A nanobody against an NTF2 fold immunity protein from Hymenobacter

The surface this nanobody covers is a set of strands and their adjoining loops, with a mix of hydrophobic, polar and charged side chains. It belongs to the NTF2 fold immunity protein of a Hymenobacter polymorphic toxin system, and the sequence may be just one domain of that protein. Every structure and binding effect here, however plausible, is computed rather than measured.

Target sequence: MRTKPGLQAVLLPDQATAVTVVEPLLFRIYGKDNIVRQRPYEAYLIDGFWYVSGTLPNGCDGGVFEIILNAKDSQVLQVTHGK

Starting nanobody: EVQLQESGGGLVQAGGSLRLSCAASGSISDFSRMGWYRQAPGKQREVVAVILGDGLTGYVDSVKGRFTISRDNAKNTVYLQMNSLKPEDTAVYYCNVRQKDYGGRQEWGKGTLVTVSS

The predicted pose of the binder on its target:
């Protein structure tokens, strides 16, 4: 099996890239205003996967998202949002 | 609301071991993710290890092979076994959990200090 030309490096090499990539997806799924109010996001690289989650200020109700992406190819492993 | 209390920190020589504990006020079966984070003076908080609700674990590269995260559901406690400690592991270590239901809300402990001397 051959890899295609041009895909030889980690696609999401840093936190800034990971958080930028997830917003368009989350906006479409959960709504832009809902996602933006969960800023600043937390993002952690663990065993080759980015764990990106929203945050809530003290006293806020509601849920936050979590999205887990493979850093190498951007494959989404899991997308959740508390309800 | 869940309260988290870390313990087990202290001063240890390089090459030594410590075991951190994080006791939760509620059932840890209610968490989708539990983890340990650390913050050294003047640096940003970084993840160390996570354990998911289904038992899958993950570690940052700098601690793989040296640290082990585990849990004891009967005691509602999450552990971090830290072996082969290095001075660069010196930090305040925080427990963090994410709930399964409503909000995926995260809760943080107050932290426990680990100092590794050369």
């Amino acid at each position: 099996m051959r890899t295609k030309p041009g895909l030889q490096a980690v696609l999401l090499p840093d936190q800034a890239t990971a958080v930028t990539v997830v917003e368009p997806l989350l906006f479409r799924i959960y709504g832009k205003d809902n996602i933006v109010r969960q800023r600043p996001y937390e993002a952690y690289l663990i065993d080759g996967f980015w764990y990106v989650s929203g945050t809530l200020p003290n006293g806020c109700d509601g849920g936050v998202f979590e999205i887990i992406l493979n850093a190498k190819d951007s494959q989404v492993l899991q997308v959740t949002h508390g309800k | 609301e869940v309260q988290l209390q870390e313990s087990g920190g202290g001063l240890v020589q390089a090459g030594g071991s410590l075991r951190l504990s994080c006791a939760a006020s509620g059932s840890i079966s209610d968490f989708s993710r539990m983890g340990w984070y650390r913050q050294a003076p003047g640096k940003q908080r970084e993840v160390v290890a996570v354990i998911l609700g289904d038992g899958l674990t993950g570690y940052v590269d700098s601690v793989k092979g040296r640290f082990t995260i585990s849990r004891d559901n009967a005691k509602n406690t999450v552990y971090l076994q830290m072996n082969s400690l290095k001075p660069e592991d010196t930090a305040v270590y925080y427990c963090n959990v994410r709930q399964k239901d409503y909000g995926g809300r995260q809760e943080w402990g107050k932290g426990t200090l680990v100092t590794v001397s050369s």

Residues are numbered sequentially along each chain, not by an antibody scheme. At the outset, binder framework residues Y37 and V47 lie against target Y44, and binder V47 and V50 against target I46. Salt bridges join binder R33 and R98 to target E66, and binder K64 to target D47. Every change is made in the binder, and each variant is compared with the template, the best design so far.

1. What does G58L do in CDR2? Result: It is predicted to be strongly beneficial and becomes the template. Glycine only grazes target I46 and D47, whereas leucine rests against both and reaches F49, probably burying hydrophobic surface that glycine leaves uncovered. The gain comes even though binder Y37 loses its packing with target Y44, and binder R105 its hydrogen bond to the target C60 backbone.

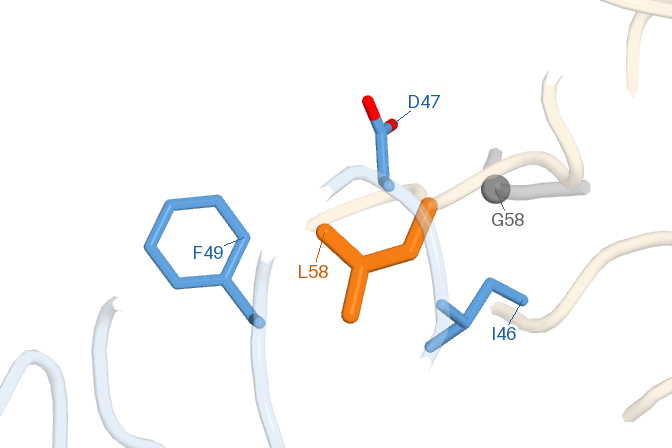
G58L beside target I46, D47 and F49, with the old side chain gray, the new one orange and target residues blue. Throughout, dashed lines are the polar contacts of just the one model drawn; the text goes by what most predictions agree on, which may be fewer bonds.

2. How do D54G and L58Y in CDR2 fare together with G103S in CDR3? Result: The variant scores far below the template, and the model cannot place it reliably. In the template, binder D54 brushes target Q78, L58 covers target I46, D47 and F49, and G103 makes a backbone hydrogen bond with target G62. Tyrosine may be too bulky for the leucine's site, but no single change can be blamed.

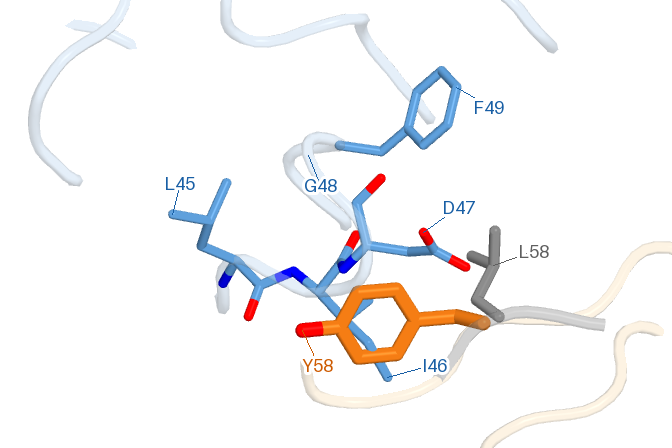
L58Y near target I46, D47 and F49, with the variant laid onto the earlier design's pose.

3. What about G53S in CDR2? Result: This change is predicted to be deleterious. Neither glycine nor serine keeps steady contact with the target, so the contacts do not explain the loss. The loop may need a backbone conformation that comes more easily to glycine.

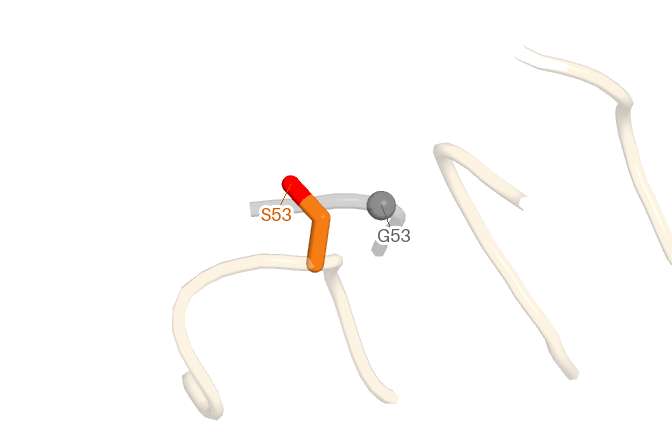
G53S, with no target residue close enough to be drawn.

4. What comes of combining S32N, Y59F and Q106A, one in each CDR? Result: The variant is less likely to bind, by the model. Binder position 32 trades a faint contact with target E66 for faint ones with Q78 and T80, and position 106 loses its light touch on target E42. Binder F59 keeps only part of tyrosine's backbone hydrogen bonding to target D47. Binder L58 gains packing with target Y51, which apparently does not make up for the rest.

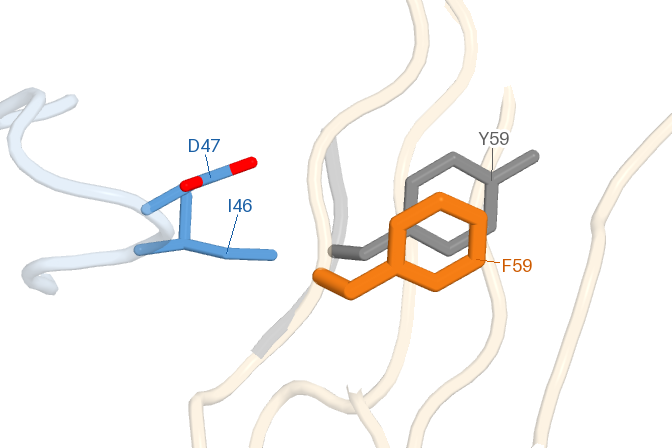
Y59F beside target I46 and D47.

5. Does D101Q in CDR3 make a difference? Result: It is predicted to be neutral, and the template stays. Aspartate hydrogen-bonds to the backbone of K83, the last residue of the target chain, while glutamine merely skims that residue. A bond at this edge of the site seems to be worth little.

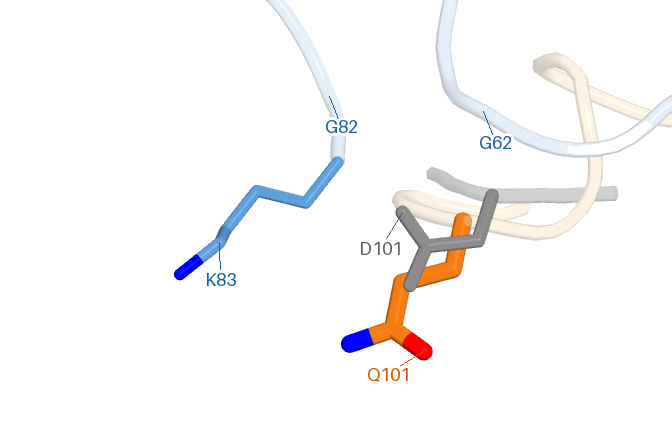
D101Q near target G62, G82 and K83.

6. How does the model respond to L52Y in CDR2? Result: It is predicted to be strongly deleterious. Leucine sits against I68 on a target strand, and with tyrosine no dependable binding arrangement emerges. A long, rigid ring with a polar tip probably cannot fit where the compact aliphatic side chain does.

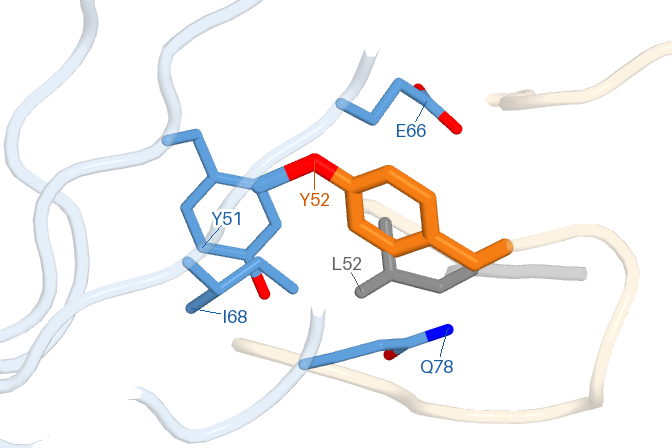
L52Y among target Y51, E66, I68 and Q78.

7. What happens with L58I in CDR2? Result: The variant scores far below the template. Leucine's fit against target I46, D47 and F49 gives way to a complex the model cannot settle on. The two side chains are isomers, but isoleucine branches next to the backbone, so this site appears to select for shape as well as hydrophobicity.

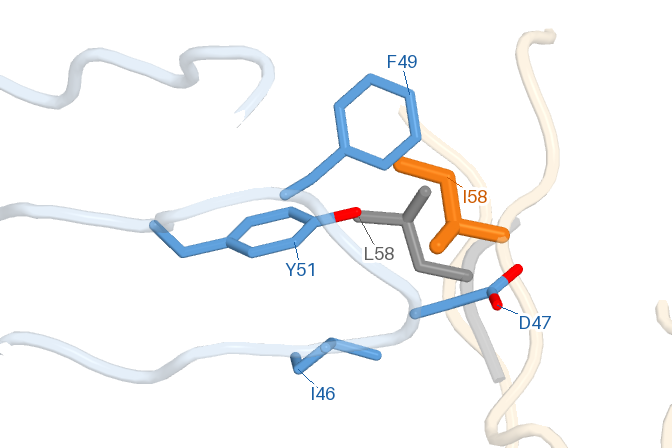
L58I beside target I46, D47, F49 and Y51.

8. What is the effect of G103I in CDR3? Result: By the model, the variant is much less likely to bind. Glycine lies backbone to backbone with G62 in a target loop, joined by a hydrogen bond, and the isoleucine variant has no trustworthy placement. A branched side chain may obstruct so close an approach or distort CDR3.

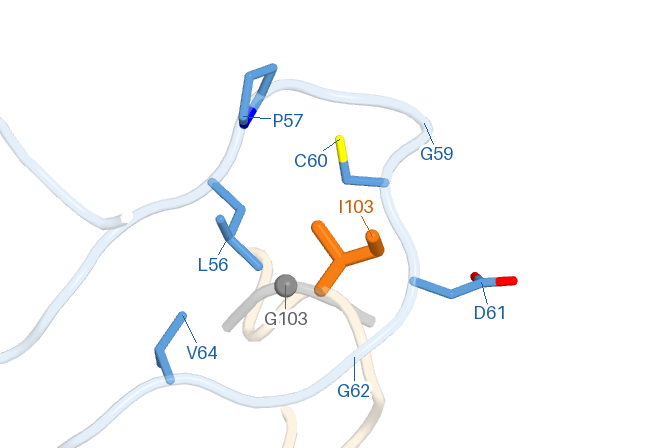
G103I near target L56, C60, G62 and V64, with the variant laid onto the earlier design's pose.

9. And G103S on its own? Result: It is predicted to be deleterious, though less so than isoleucine. Serine keeps the backbone hydrogen bond with target G62, so the cost may lie in crowding or lost flexibility. Since this loss is smaller than that of variant 2, the changes at 54 and 58 probably contributed there.

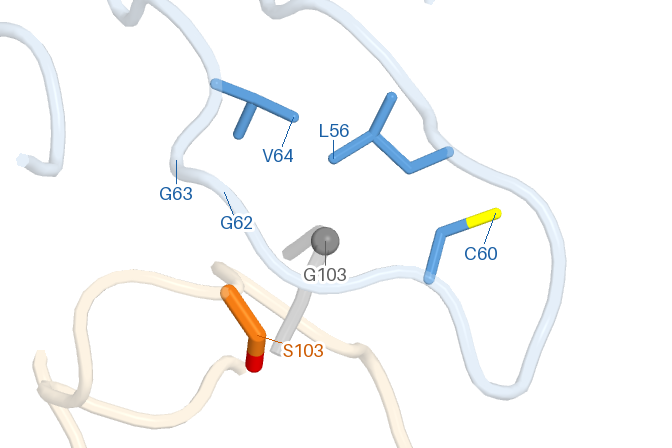
G103S beside target C60, G62, G63 and V64.

10. Where does D54Y in CDR2 leave the design? Result: It scores below the template. Aspartate hardly reaches target Q78, while tyrosine both hydrogen-bonds to it and lies against it. The contacts therefore do not account for the outcome, and a fuller local interface need not mean better predicted binding.

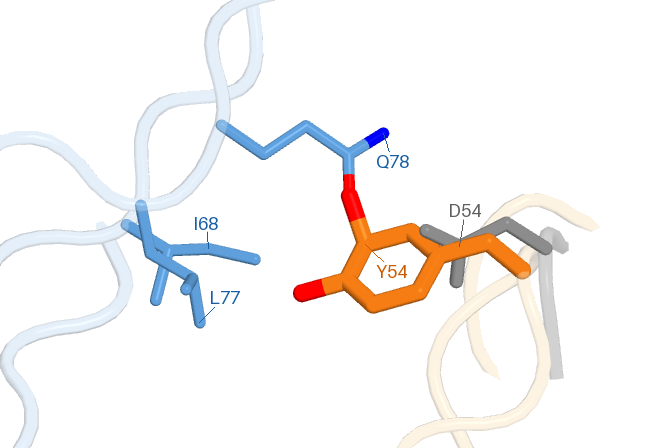
D54Y near target I68, L77 and Q78.

11. What follows from S32K, L58M and R98A together, spread over the CDRs? Result: The combination is predicted to be deleterious. The binder shifts, with K32 grazing target Q78 where serine grazed E66. Binder M58 keeps target I46 and F49 but exchanges D47 for I68, which binder L52 no longer covers. Binder A98 gives up arginine's salt bridge to target E66 and only brushes T80. The share of each change cannot be separated.

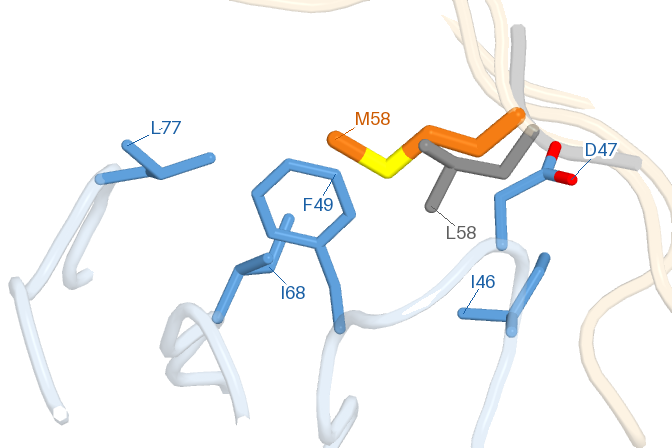
L58M among target I46, D47, F49, I68 and L77.

12. How does L56I in CDR2 fare alongside R98G and Q99S in CDR3? Result: The variant scores above the template and replaces it, carrying all three changes forward. The binder settles into a new position, where I56 rests on target L77, which leucine scarcely touched. Binder G98 loses the salt bridge to target E66, and position 99 has no steady contact before or after.

Elsewhere, binder S32 gains a backbone hydrogen bond to target Q78, binder Y37 returns to target Y44, and binder L52 reaches target L77. The improved fit along the strands plausibly outweighs the lost salt bridge, though the credit belongs to the changes as a group.

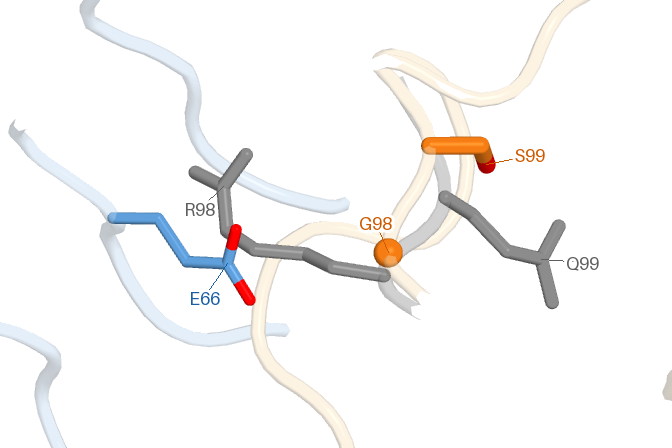
R98G and Q99S near target E66, with the old binder laid onto the new pose.

13. What does G104Y do in CDR3? Result: The variant is far less likely to bind, by the model. Glycine lightly touches target V64 and E66, but tyrosine finds no steady partner and the binder moves, perhaps to make room for the ring. Binder R33 switches its salt bridge from target E66 to E42, binder S32 loses target Q78, and binder L52 leaves target L77. New packing of binder V50 with target Y44, and binder K64 with target D47, does not compensate.

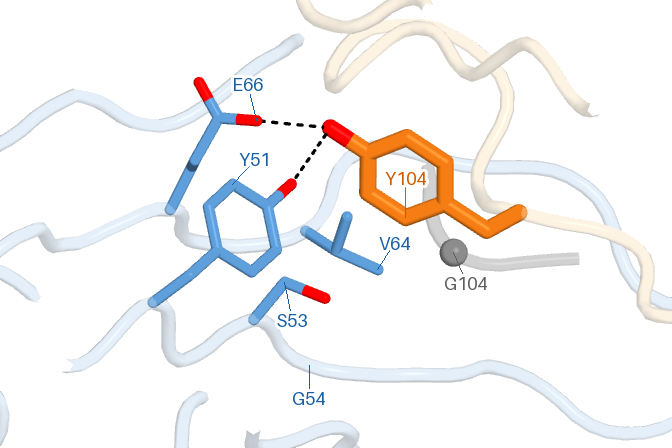
G104Y near target Y51, V64 and E66, with the old binder laid onto the new pose.

14. What about G103K in CDR3? Result: It is predicted to be strongly deleterious. In this template glycine only skims target V64 and G82, whereas lysine lies along target L56 and C60 and makes a backbone hydrogen bond with L56. But the binder shifts, breaking the hydrogen bonds from its S32 to target Q78 and its Y37 to target Y44, along with the salt bridge from its R33 to target E66.

Binder S32 now bonds to target E66, and binder R33 meets target Y44 and Y51. The local gains seem to be bought with a poorer fit across the strands.

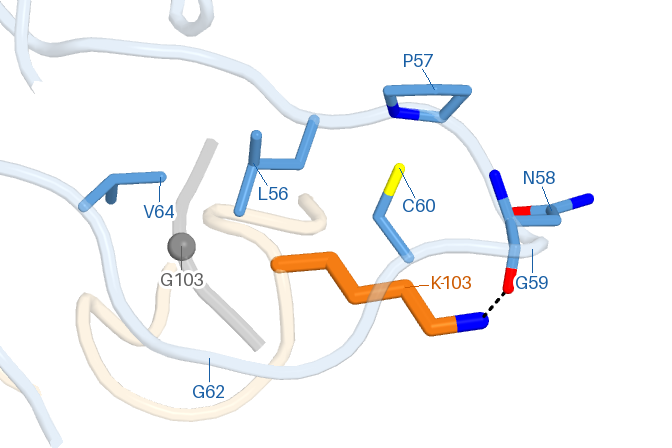
G103K near target L56, C60, G62 and V64, with the old binder laid onto the new pose.

15. How much does S32A in CDR1 matter? Result: The variant scores far below the template. Serine's backbone hydrogen bond to target Q78 disappears, alanine makes no steady contact, and binder V60 also comes away from target I46. Alanine differs only by the missing hydroxyl, so that group may help hold CDR1, and with it the binder, in position.

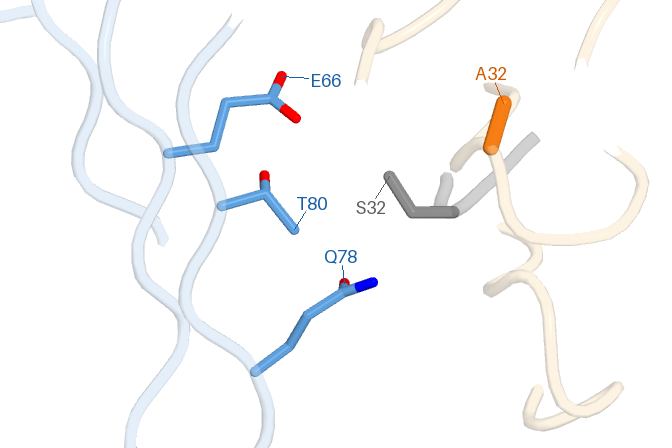
S32A near target E66, Q78 and T80.

16. What is the outcome of Y59T in CDR2? Result: It is predicted to be strongly deleterious, and the model finds no convincing way to seat the binder. Tyrosine hydrogen-bonds to target D47 through its backbone, which threonine could in principle do too. The larger side chain may be needed to support that stretch of backbone.

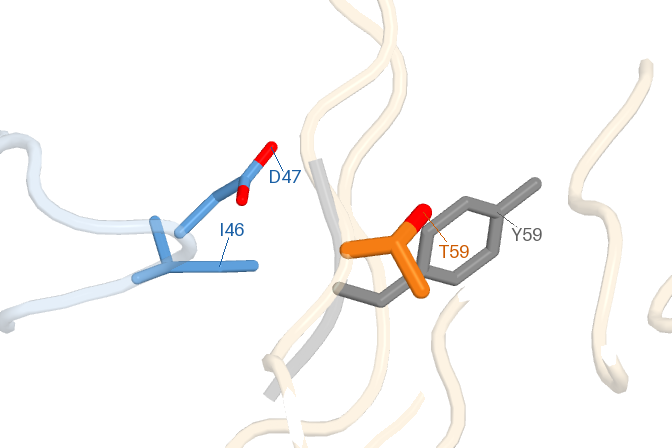
Y59T beside target I46 and D47.

17. How does Y59M compare? Result: This variant too is much less likely to bind, by the model. Its placement is uncertain, so the backbone bond to target D47 cannot be followed. Methionine offers length and hydrophobicity but no ring, while the phenylalanine of variant 4 retained some bonding to D47. Together these suggest that an aromatic ring helps to position the backbone.

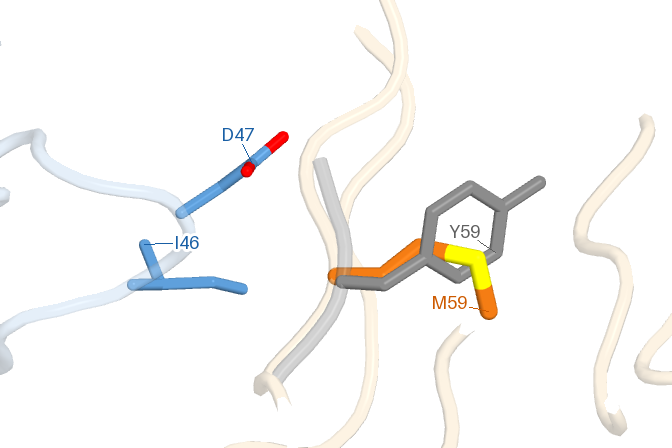
Y59M beside target I46 and D47.

18. What does V50I do in CDR2? Result: It is predicted to be beneficial and becomes the template. Both valine and isoleucine lie against target I46, so no new partner explains the gain. Isoleucine keeps valine's branching and adds a carbon, which probably fills the existing hydrophobic contact more snugly.

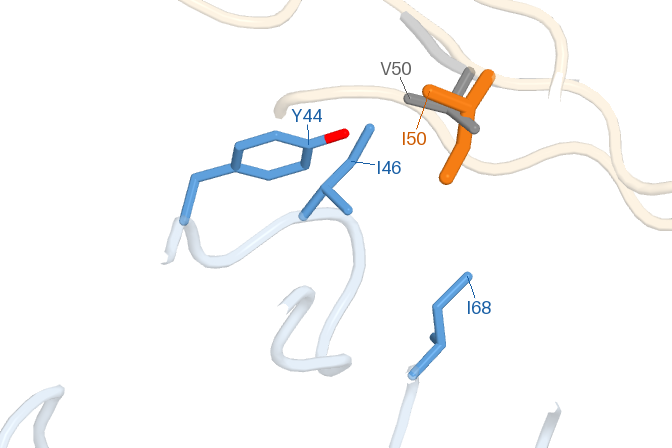
V50I near target Y44, I46 and I68.

Variant 18 is the best design overall. It carries V50I, L56I, G58L, R98G and Q99S, scores far above the starting nanobody, and has a confidently predicted interface.

Final nanobody: EVQLQESGGGLVQAGGSLRLSCAASGSISDFSRMGWYRQAPGKQREVVAIILGDGITLYVDSVKGRFTISRDNAKNTVYLQMNSLKPEDTAVYYCNVGSKDYGGRQEWGKGTLVTVSS

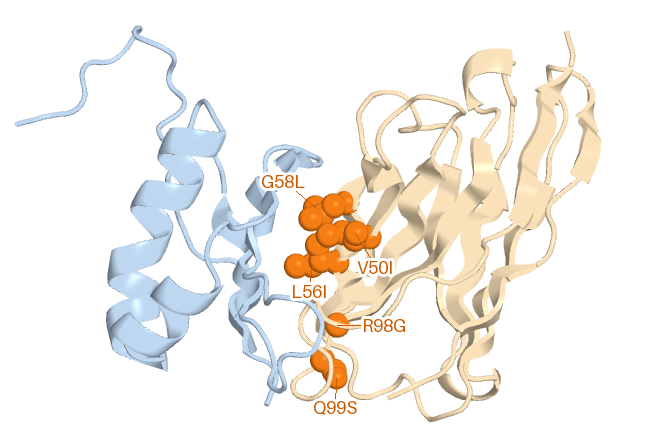
The whole final complex, with the target pale blue, the binder pale orange and the side chains that differ from the start as orange spheres.

What, then, does this target want from a binder? The predictions favor closely fitted aliphatic side chains over its hydrophobic strands. Target I46 is central, covered by binder V47, I50, L58 and V60, with L58 extending to target F49. Binder L52 covers target I68 and L77, and binder Y37 and V47 meet target Y44. Shape matters, with leucine preferred at 52 and 58 and isoleucine at 50.

Around this core, the predictions favor keeping the polar anchors: serine at binder 32 for the backbone bond to target Q78, binder R33 against target Y51 and E66, and binder Y59 and K64 at target D47. In CDR3, K100 bonds to the target K83 backbone, G104 to target E66, and R105 lies along the target loop residues L56 and C60 to V64. The salt bridge from binder 98 appears dispensable, at least alongside L56I and Q99S.

The predictions disfavor replacing the binder's glycines at 53, 103 and 104, putting tyrosine at 52 or 54, using isoleucine at 58, and removing the ring at 59 or the hydroxyl at 32. Above all, they favor a snug fit across the target's strands over new contacts won at the cost of that fit.